Sequence variants of a minibinder on the strand surface of a Strongyloides AD domain-containing protein

The surface covered by the binder is built mainly from β-strands, with a greasy centre of isoleucine, leucine and phenylalanine side chains and a rim rich in acidic residues. Neighbouring loops and two short helical stretches complete it. It belongs to an AD domain-containing protein from Strongyloides, and the sequence shown may be one domain of that protein.

Target sequence: MDVNKIIELITIPVEIELENKTKVVGNVFSIDPETFNVIVAVFKNEDEIESIEFIPKMTIIEFKVLNKDDILEYPKACFKNKEFVNNLFEKLLPKKSSTKKFCKTDVIERQKELLKFLEVKKIQQVKVDPDSQAILIAKNFCINPPYEVDDIVCSMPHILKRMKSVLEPFYQSH

The binder was a 79-residue minibinder, altered by one small set of mutations at a time, each set made on the running best.

Starting design: MAEPAARRAEELLEEFLALAERVFEREDPPRAERSLREFLEIARAAGGDGSIRFDFHFPSSVSPEEVRELRELFDELTR

Here is the predicted structure of the unmutated complex.
């Protein structure tokens, strides 16, 4: 499973079959890009999470993404609005902020280095917005100048945390 | 002797991570630490009201004693 798929799966309803033949049905909270360990939220109703479950990759036999065609066979709570699920998940995450200032030449060089890093990691759907110079990844993820960890913007804060994990080696070396 | 609560919490965390890595048979270097820390952070952020259950799914090779030890450490870290 590649990093681009991992980002897109956050908040998505899934059915996970385990080696003991039990099944977990819920919404993806996160997937670790190195281990592929999954954290999933299981809802008891529209507004309440019943459990949050840690599922090691080695226990997973099958991972099935659920869609609207599955709604009659699975709990309706799984098919919530993506932004609603994100808001619930965001309440569970700590907040952070930090800002550094850079001159223009440092920012240009940092952009080039970050784009090269993304290419090495084989992350697809990377574009640079010509007006803002932001690095755009897929539909939902954006890294604004000067491309620090706090300049990462995602409409889905949970995806933000996961992508920060992917980018961590870049920020460790820069 | 009196120890700061932060030092005791750090020691419990290290014990939890070490046990969890052994339970999940991770390669060197430890690869599961980030996901385990994330899971612990979620549990701490959910607070102490106990309305959300936090479960681990274990490989079949893990003994009931190891399951119990890990749950005890997790519970202590999230009190």
């Amino acid at each position: 499973m590649d990093v681009n798929k991992i980002i897109e799966l956050i908040t998505i309803p899934v059915e996970i079959e385990l080696e003991n033949k039990t099944k977990v049905v819920g919404n993806v909270f996160s997937i670790d890009p190195e281990t592929f360990n999954v954290i999933v939220a299981v809802f008891k109703n529209e507004d309440e999470i019943e459990s949050i479950e840690f599922i090691p990759k080695m226990t997973i036999i099958e991972f099935k993404v659920l869609n609207k065609d599955d709604i009659l066979e699975y709990p309706k709570a799984c098919f919530k609005n993506k932004e609603f699920v994100n808001n619930l998940f965001e309440k569970l995450l700590p907040k952070k902020s930090s800002t550094k200032k850079f001159c223009k030449t440092d920012v240009i060089e940092r952009q080039k280095e970050l784009l090269k890093f993304l290419e090495v990691k084989k992350i697809q759907q990377v574009k640079v917005d010509p007006d803002s110079q932001a690095i755009l990844i897929a539909k939902n993820f954006c890294i604004n100048p000067p491309y620090e960890v706090d300049d990462i913007v995602c409409s889905m804060p949970h995806i933000l945390k996961r992508m920060k994990s992917v980018l961590e080696p870049f920020y460790q070396s820069h | 002797m009196a120890e700061p609560a932060a030092r005791r919490a750090e020691e419990l965390l290290e014990e939890f991570l070490a046990l969890a890595e052994r339970v999940f048979e991770r390669e060197d270097p430890p690869r599961a630490e980030r996901s385990l820390r994330e899971f612990l952070e979620i549990a701490r952020a959910a607070g102490g009201d106990g309305s959300i259950r936090f479960d681990f799914h274990f490989p079949s090779s893990v003994s009931p004693e190891e399951v119990r030890e890990l749950r005890e450490l997790f519970d202590e870290l999230t009190r």

The structures and outcomes below were all computed; no experiment has yet tested any of them.

In the starting model, the binder's second helix crossed the greasy centre. Its Phe39 lay among the target's Ile39, Ile52, Glu53 and Phe54, while Arg34 formed salt bridges with the target's Asp32 and Glu34. A binder strand, residues 53 to 57, paired through its backbone with the target strand containing Glu50, Ile52 and Phe54. Phe24, at the end of the first helix, rested on the target's Phe54 and Pro56.

The first variant was p.Arg26Lys/p.Ala32Val. Arg26, in the loop between the helices, had no steady target contact, and Ala32, early in the second helix, only grazed the target's Thr35 and Asn37. The pair was predicted to render the binder about as potent as the running best at binding the target, so the starting design was kept. Lys26 still touched nothing steadily, whereas Val32 reached the target's Phe54. The added contact was probably too small to matter.

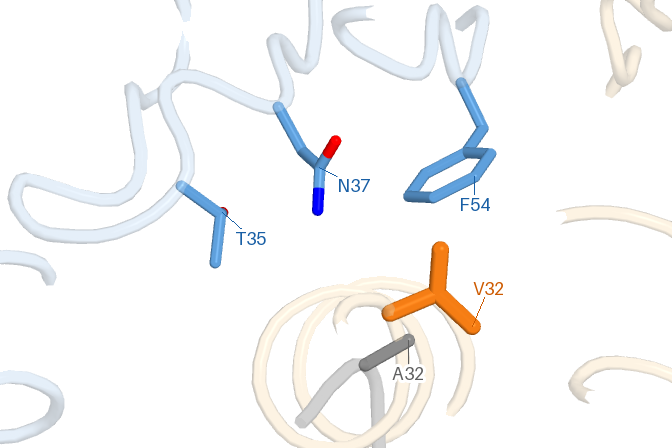
Close-up of p.Ala32Val, with the old side chain in gray, the new one in orange and the target's Thr35, Asn37 and Phe54 in blue. Here and below, any dashes link polar atoms that lie close in one sampled model; the text follows the consensus of the predictions, so the two can differ.

The next variant, p.Phe39Trp/p.Ser60Phe, changed the central Phe39, which touched the target's Ile39, Ile52, Glu53 and Phe54, and Ser60, in the loop after the strand, whose backbone hydrogen-bonded to the target's Glu19. Predicted outcome of p.Phe39Trp/p.Ser60Phe: strongly destabilizes the complex with the target. The starting design stayed in place. Trp39 kept only Ile39 and Phe54, while Phe60 held its backbone bond and gained contact with the target's Glu19 and Asn20. Tryptophan may simply be too large for the space that Phe39 filled.

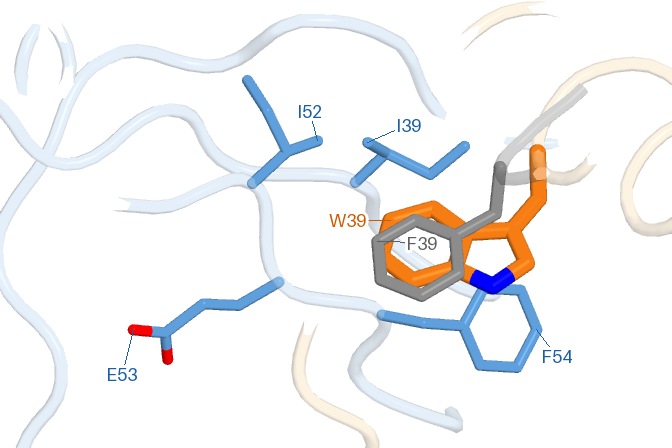
Close-up of p.Phe39Trp with the target's Ile39, Ile52, Glu53 and Phe54.

In p.Phe39His/p.Phe54Glu, Phe39 was changed again, together with the binder's Phe54, a strand residue resting on the target's Ile52. With p.Phe39His/p.Phe54Glu, the binder likely ranks below the running best, which did not change. His39 lost the target's Ile39 but stayed beside Ile52, Glu53 and Phe54, and Glu54 made only slight contact with Ile52. Both replacements are more polar than phenylalanine, which probably suits these greasy neighbours less well; the two effects cannot be separated.

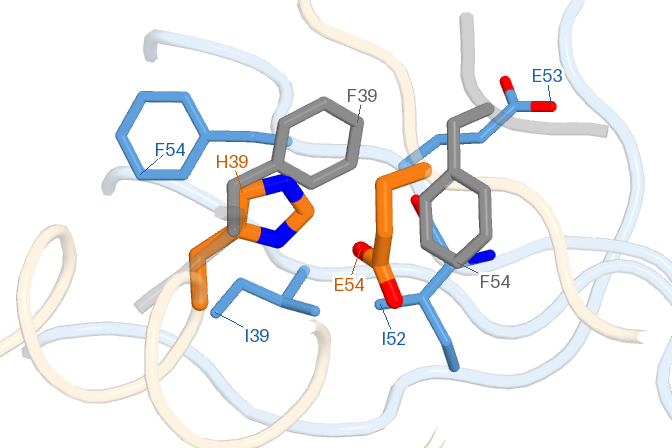
Close-up of p.Phe39His/p.Phe54Glu with the target's Ile39, Ile52, Glu53 and Phe54.

The variant p.Ile52Phe/p.Arg53Lys lay where the loop enters the binder strand. The binder's Ile52 nestled against the target's Ile49, Ser51 and Ile52; Arg53 paired through its backbone with Glu50 and Ile52, formed a salt bridge with Glu50 and touched Ser51. Honestly, the p.Ile52Phe/p.Arg53Lys mutant looks, by prediction, like a step backward, and it was not carried forward. Lys53 reproduced every listed contact of Arg53, but Phe52 exchanged Ser51 and Ile52 for the target's Leu92. The bulk of Phe52 may have fitted poorly, although the lysine cannot be excluded as a cause.

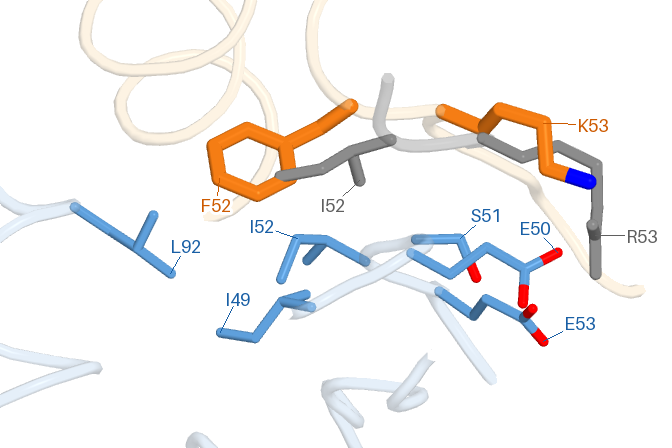
Close-up of p.Ile52Phe/p.Arg53Lys with the target's Ile49, Glu50, Ser51, Ile52, Glu53 and Leu92.

Three positions changed in p.Arg34Met/p.Glu38Arg/p.Phe54Trp. On the second helix, Arg34 held its salt bridges to the target's Asp32 and Glu34, and Glu38 hydrogen-bonded to Ser30 while lying against Ile39. The binder's Phe54 covered the target's Ile52. The triple mutation was predicted to render the binder less potent than the running best at binding the target, and the starting design remained. Met34 only brushed Asp32, Arg38 had faint contact with Ser30 and Leu93, and Trp54 still covered Ile52. Loss of the charge pairing at position 34 is a plausible contributor, but the three effects are not isolated.

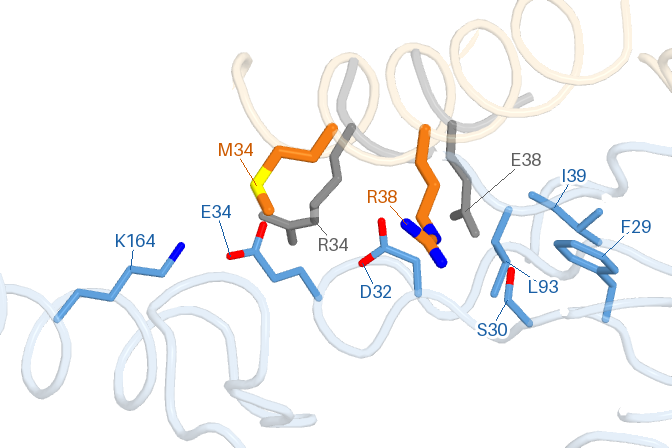
Close-up of p.Arg34Met/p.Glu38Arg with target residues including Ser30, Asp32, Glu34, Ile39 and Leu93.

Next came p.Arg34Lys/p.Phe39Arg, which altered the same salt-bridging Arg34 and the central Phe39 with its four target neighbours. Predicted outcome of p.Arg34Lys/p.Phe39Arg: destabilizes the complex with the target by a wide margin. The running best was unchanged. The binder shifted on the surface, Lys34 found no steady partner, and Phe24 left the target's Phe54. Arg39 hydrogen-bonded to Ser30 and touched Asp32, Ile39 and Phe54. A charged side chain is probably a poor substitute for phenylalanine in the greasy centre.

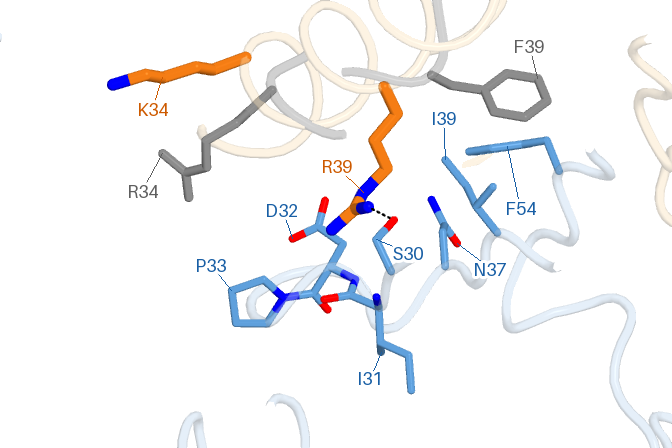
Close-up of p.Arg34Lys/p.Phe39Arg, with the old binder laid onto the new pose and target residues including Ser30, Asp32, Asn37, Ile39 and Phe54.

The variant p.Arg31Lys/p.Ser51Arg/p.Phe58Ala worked around the edges. Arg31, on the second helix, used its side chain to hydrogen-bond to the backbone of the target's Glu34. Ser51 and Phe58, in the loops before and after the strand, made only light contact, with Ile49 and Glu50 and with Glu19 and Thr59 respectively. With these three mutations, the binder likely ranks roughly alongside the running best, and none was adopted. Lys31 merely grazed Thr35, Ala58 kept the light contacts of Phe58, and Arg51 formed a salt bridge with the target's Glu48. That new charge pair may have offset the bond lost at position 31.

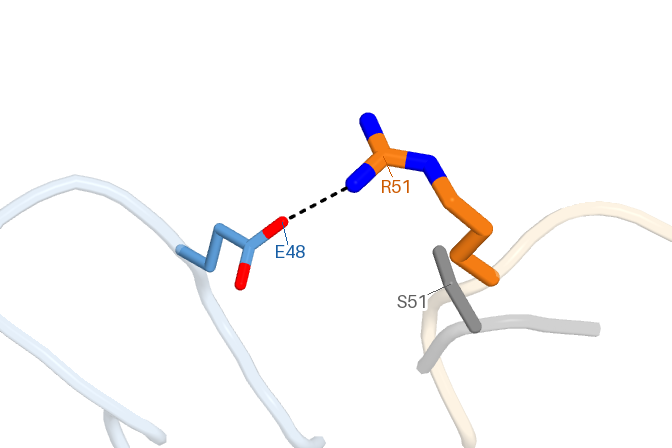
Close-up of p.Ser51Arg with the target's Glu48.

In p.Phe58Asn/p.Pro59Ile, the loop after the strand changed at two adjacent positions: Phe58, lightly touching the target's Glu19 and Thr59, and Pro59, seated on Met58 and Thr59. Honestly, the p.Phe58Asn/p.Pro59Ile mutant looks, in the model, like a step backward; the starting design was retained. Asn58 kept only a faint touch on Thr59, and Ile59 kept Met58 but lost Thr59. The reduced contact agrees with the direction of the result, without showing which mutation mattered more.

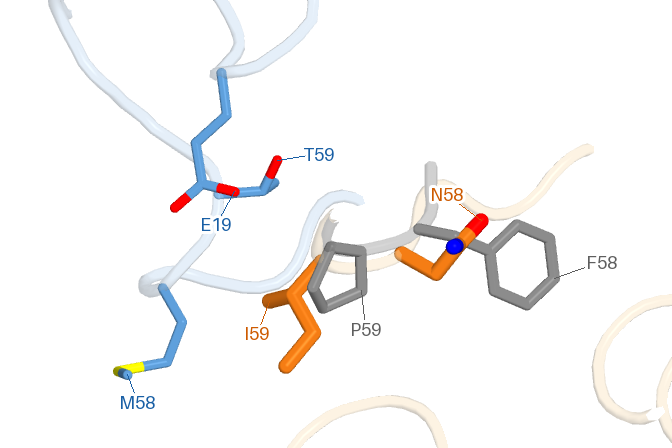
Close-up of p.Phe58Asn/p.Pro59Ile with the target's Glu19, Met58 and Thr59.

The variant p.Arg31Leu/p.Phe39Lys removed the side-chain hydrogen bond from Arg31 to the backbone of the target's Glu34 and again replaced Phe39 amid its four neighbours. It was predicted to render the binder far less potent than the running best at binding the target, and was set aside. Leu31 only skimmed Glu34 and Cys154, and Lys39 kept Ile39 alone. The binder shifted, and Arg34 lost both of its salt bridges. The likeliest reason is that a charged lysine could not replace the greasy contact of Phe39, though Leu31 may have added to the loss.

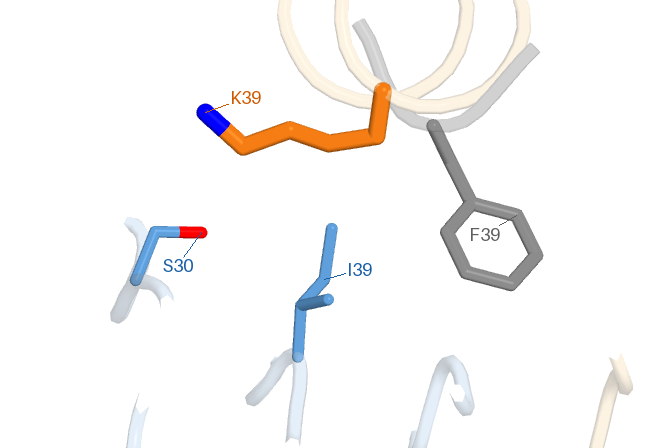
Close-up of p.Phe39Lys, with the old binder laid onto the new pose and the target's Ser30 and Ile39.

The variant p.Arg26Phe/p.Asp55Asn returned to loop residue Arg26, which had no steady contact, and changed Asp55 in the binder strand. Asp55 paired through its backbone with the target's Ile52 and Phe54, but its negative charge sat close to that of Glu53. Predicted outcome of p.Arg26Phe/p.Asp55Asn: stabilizes the complex with the target. Both mutations were carried forward in the new running best. Asn55 kept the backbone pairing and hydrogen-bonded to Glu53, while Phe26 lightly touched Asn37 and Phe54. Elsewhere, Arg31 gained a salt bridge with Glu34. Relief of the repulsion at Glu53 probably helped, but the share due to Phe26 is unknown.

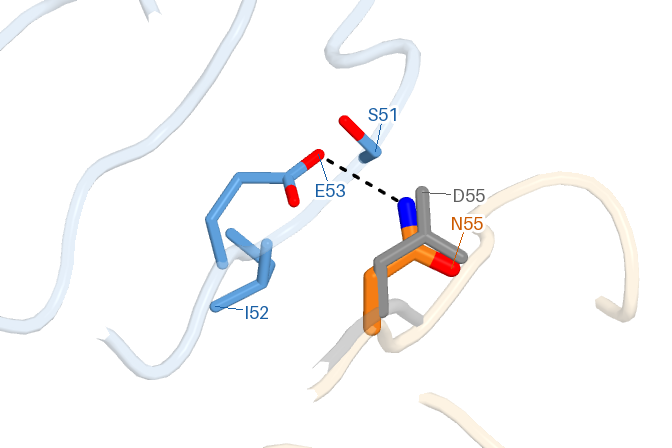
Close-up of p.Asp55Asn with the target's Ser51, Ile52 and Glu53.

On this new background, p.Arg31Lys/p.Phe39Glu altered Arg31, now salt-bridged to the target's Glu34, and Phe39, which touched Ile39, Ile52 and Phe54. With p.Arg31Lys/p.Phe39Glu, the binder likely ranks far below the running best, which therefore stood. Lys31 still lay on Glu34 but without the salt bridge, and Glu39 lost Ile52. A negative charge among these greasy side chains is the probable main fault, since the same lysine had cost little in an earlier combination, before that salt bridge existed.

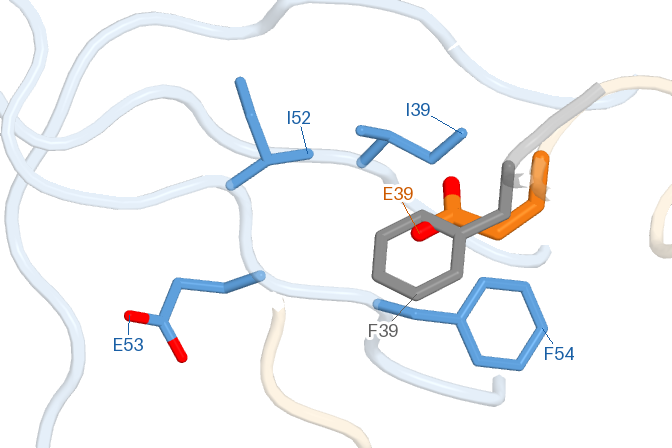
Close-up of p.Phe39Glu with the target's Ile39, Ile52, Glu53 and Phe54.

Two further helix positions changed in p.Ser35Leu/p.Ala46Asn. Ser35 hydrogen-bonded to the target's Asn37, and Ala46, farther along the second helix, barely met Leu92. Honestly, the p.Ser35Leu/p.Ala46Asn mutant looks, by prediction, like an improvement, and both mutations joined the running best. Leu35 spread over the target's Ser30, Asn37, Val38, Ile39 and Phe54. The side chain of Asn46 hydrogen-bonded to the backbone of Leu92 and rested on that residue. Greasy contact from Leu35 is a likely source of the gain, although Asn46 may share it.

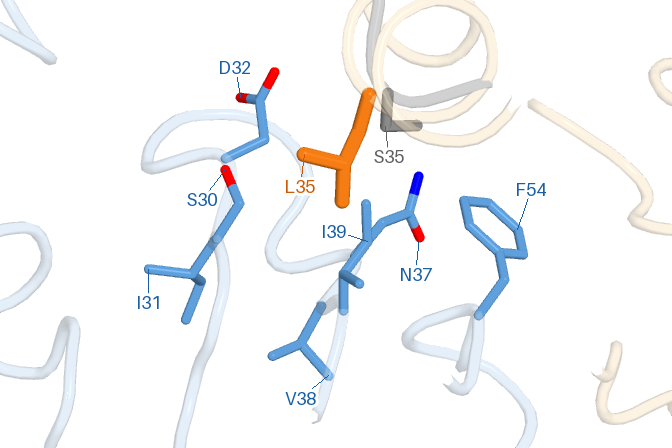
Close-up of p.Ser35Leu with target residues including Ser30, Asn37, Val38, Ile39 and Phe54.

The variant p.Ala32Tyr/p.Glu38Tyr/p.Asn46Trp placed three aromatic residues along the second helix. Ala32 skimmed the target's Thr35 and Asn37, Glu38 hydrogen-bonded to Ser30, and Asn46 held Leu92 as just described. The triple mutation was predicted to render the binder far less potent than the running best at binding the target, and was not kept. Each aromatic did find contacts: Tyr32 with Thr35 and Asn37, Tyr38 with Phe29, Leu93 and Pro94, and Trp46 with Leu92. Yet the binder shifted, and Phe24 lost the target's Phe54. The combined bulk probably forced the helix out of place.

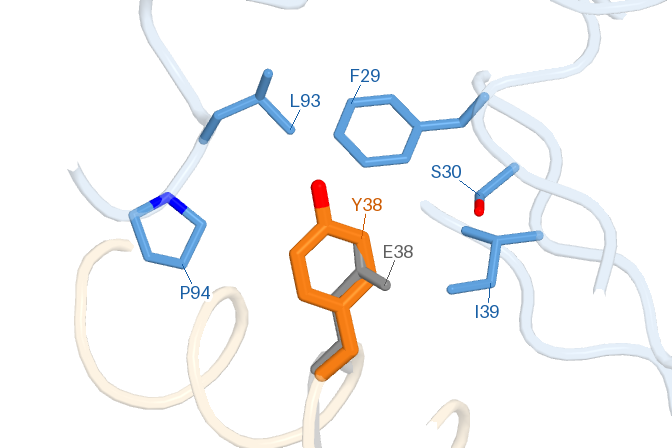
Close-up of p.Glu38Tyr, with the old binder laid onto the new pose and the target's Phe29, Ser30, Ile39, Leu93 and Pro94.

In p.Leu35Trp/p.Glu38Gln/p.Glu41Leu, the mutations again lay on the second helix. Leu35 covered the target's Ser30, Asn37, Val38, Ile39 and Phe54, Glu38 hydrogen-bonded to Ser30, and Glu41 brushed Pro94. Predicted outcome of the three together: destabilizes the complex with the target, and strongly. The running best was unaltered. Trp35 exchanged Ser30 for Asp32, Gln38 had no steady contact, and Leu41 still only brushed Pro94. Arg34 also lost its salt bridge with Glu34. Tryptophan may be too bulky at position 35, but the other two mutations obscure its share.

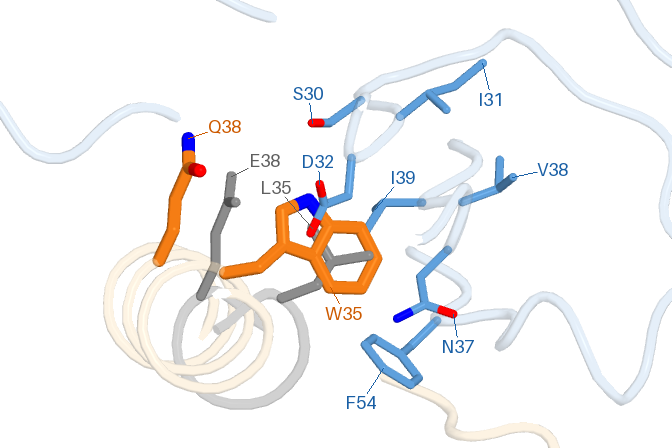
Close-up of p.Leu35Trp/p.Glu38Gln with target residues including Ser30, Asp32, Asn37, Val38, Ile39 and Phe54.

The variant p.Ile52Leu/p.Phe56Tyr involved the binder's Ile52, on the target's Ile49 and Ser51, and Phe56, a strand residue stacked on the target's Phe54. With p.Ile52Leu/p.Phe56Tyr, the binder likely ranks below the running best, and neither mutation was adopted. Leu52 kept its contacts and added the target's Ile52, while Tyr56 still covered Phe54. The contacts therefore do not explain the decline.

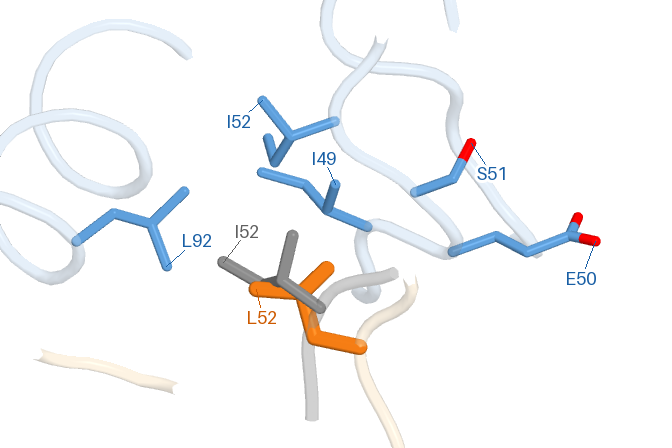
Close-up of p.Ile52Leu with the target's Ile49, Glu50, Ser51, Ile52 and Leu92.

In p.Leu36Phe/p.Phe56Lys, both original residues rested on the target's Phe54, Leu36 from the second helix and Phe56 from the strand. Honestly, the p.Leu36Phe/p.Phe56Lys mutant looks, as modelled, like a step backward, and the running best was left as it was. Phe36 still covered Phe54, but Lys56 scarcely reached it. The exchange of an aromatic ring for a charged chain beside Phe54 is the more likely cause, although p.Leu36Phe was not tested alone.

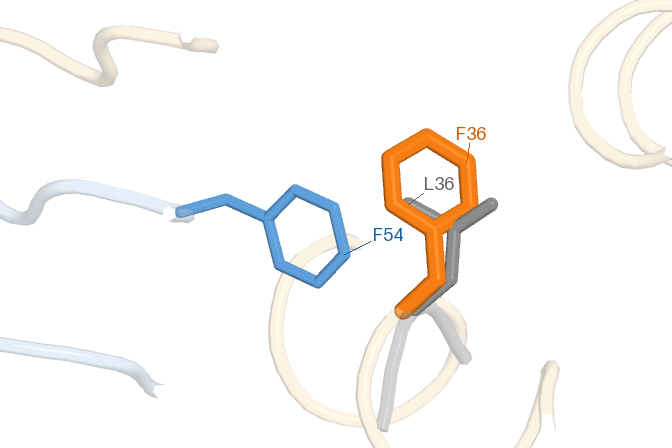
Close-up of p.Leu36Phe with the target's Phe54.

The variant p.Phe26Gln/p.Ile42Met/p.Arg53Pro combined three regions. Phe26 lightly touched the target's Asn37 and Phe54, and Ile42, on the second helix, rested on Phe29. Arg53 paired through its backbone with Glu50 and Ile52 and held Glu50 in a salt bridge. The triple mutation was predicted to render the binder less potent than the running best at binding the target, and was dropped. Gln26 touched nothing steadily, whereas Met42 gained Ile39 and Leu92. Pro53 lost the salt bridge and the backbone bond with Glu50. Proline has neither a positive charge nor a backbone N–H, which probably weakened this edge.

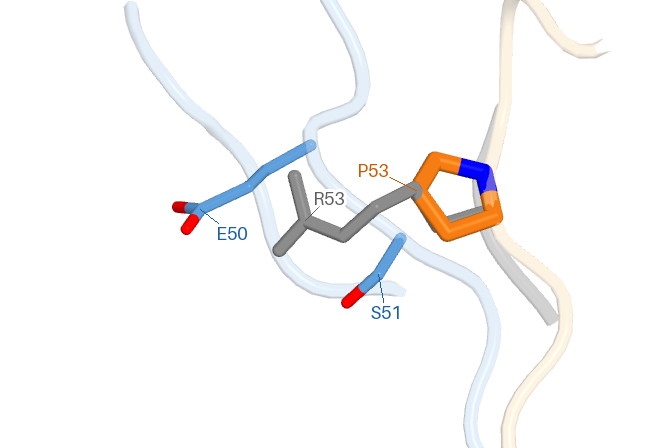
Close-up of p.Arg53Pro with the target's Glu50 and Ser51.

The variant p.Ile52Leu/p.Asn55Arg/p.Ser60Glu changed the binder's Ile52, on the target's Ile49 and Ser51; Asn55, hydrogen-bonded to Glu53 and paired through its backbone with Ile52 and Phe54; and Ser60, whose backbone bonded to Glu19. Predicted outcome of p.Ile52Leu/p.Asn55Arg/p.Ser60Glu: stabilizes the complex with the target. All three entered the running best. Leu52 also reached the target's Ile52, and Arg55 kept the backbone pairing while forming a salt bridge with Glu53. Glu60 kept its backbone bond, touched Glu19 and Asn20, and added a side-chain hydrogen bond to the backbone of Asn20. The new charge pair at Glu53 is a likely contributor, though not an isolated one.

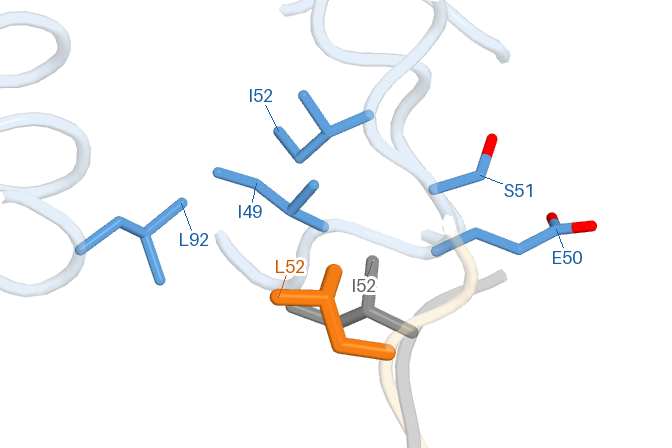
Close-up of p.Ile52Leu with the target's Ile49, Glu50, Ser51, Ile52 and Leu92.

This last variant was the overall best, and was predicted to be a far stronger binder than the starting design. It differed from the start by p.Arg26Phe, p.Ser35Leu, p.Ala46Asn, p.Ile52Leu, p.Asp55Arg and p.Ser60Glu.

Final design: MAEPAARRAEELLEEFLALAERVFEFEDPPRAERLLREFLEIARANGGDGSLRFRFHFPESVSPEEVRELRELFDELTR

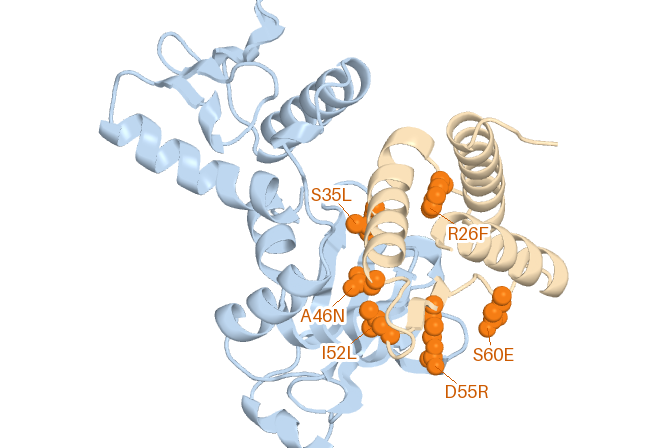
The whole final complex, with the target in pale blue, the binder in pale orange and the side chains that differ from the start as orange spheres.

Taken together, the predictions favor a binder that fills the target's greasy centre and answers its acidic rim with positive charge. Position 39 gave the most consistent signal. Phenylalanine was preferred there, and tryptophan, histidine, arginine, lysine and glutamate all accompanied losses, although each came with another mutation. Position 35 appears to want a medium-sized greasy side chain: leucine accompanied a gain and tryptophan a large loss. Phenylalanine at binder positions 54 and 56 is best kept, since every replacement tried there accompanied a decline.

Along the rim, the predictions favor arginine at position 34, facing the target's Asp32 and Glu34, and at position 53, facing Glu50. Position 55 faces Glu53, where aspartate was the least suitable residue tried; asparagine and then arginine each accompanied a gain. Lysine at position 31 was tolerated once, so the need for arginine there is less certain. Glutamate at position 38, beside Ser30, is also best retained, as arginine, tyrosine and glutamine all appeared in weaker variants.

Smaller contacts may add to these. Asparagine at position 46 can bond to the backbone of Leu92, and glutamate at position 60 to that of Asn20. Leucine at position 52 appeared in both a weaker and a stronger variant, so its own value is unresolved. The features to avoid are charge in the greasy centre, negative charge facing Glu53, proline at the start of the pairing strand, and several bulky aromatics added together along the second helix.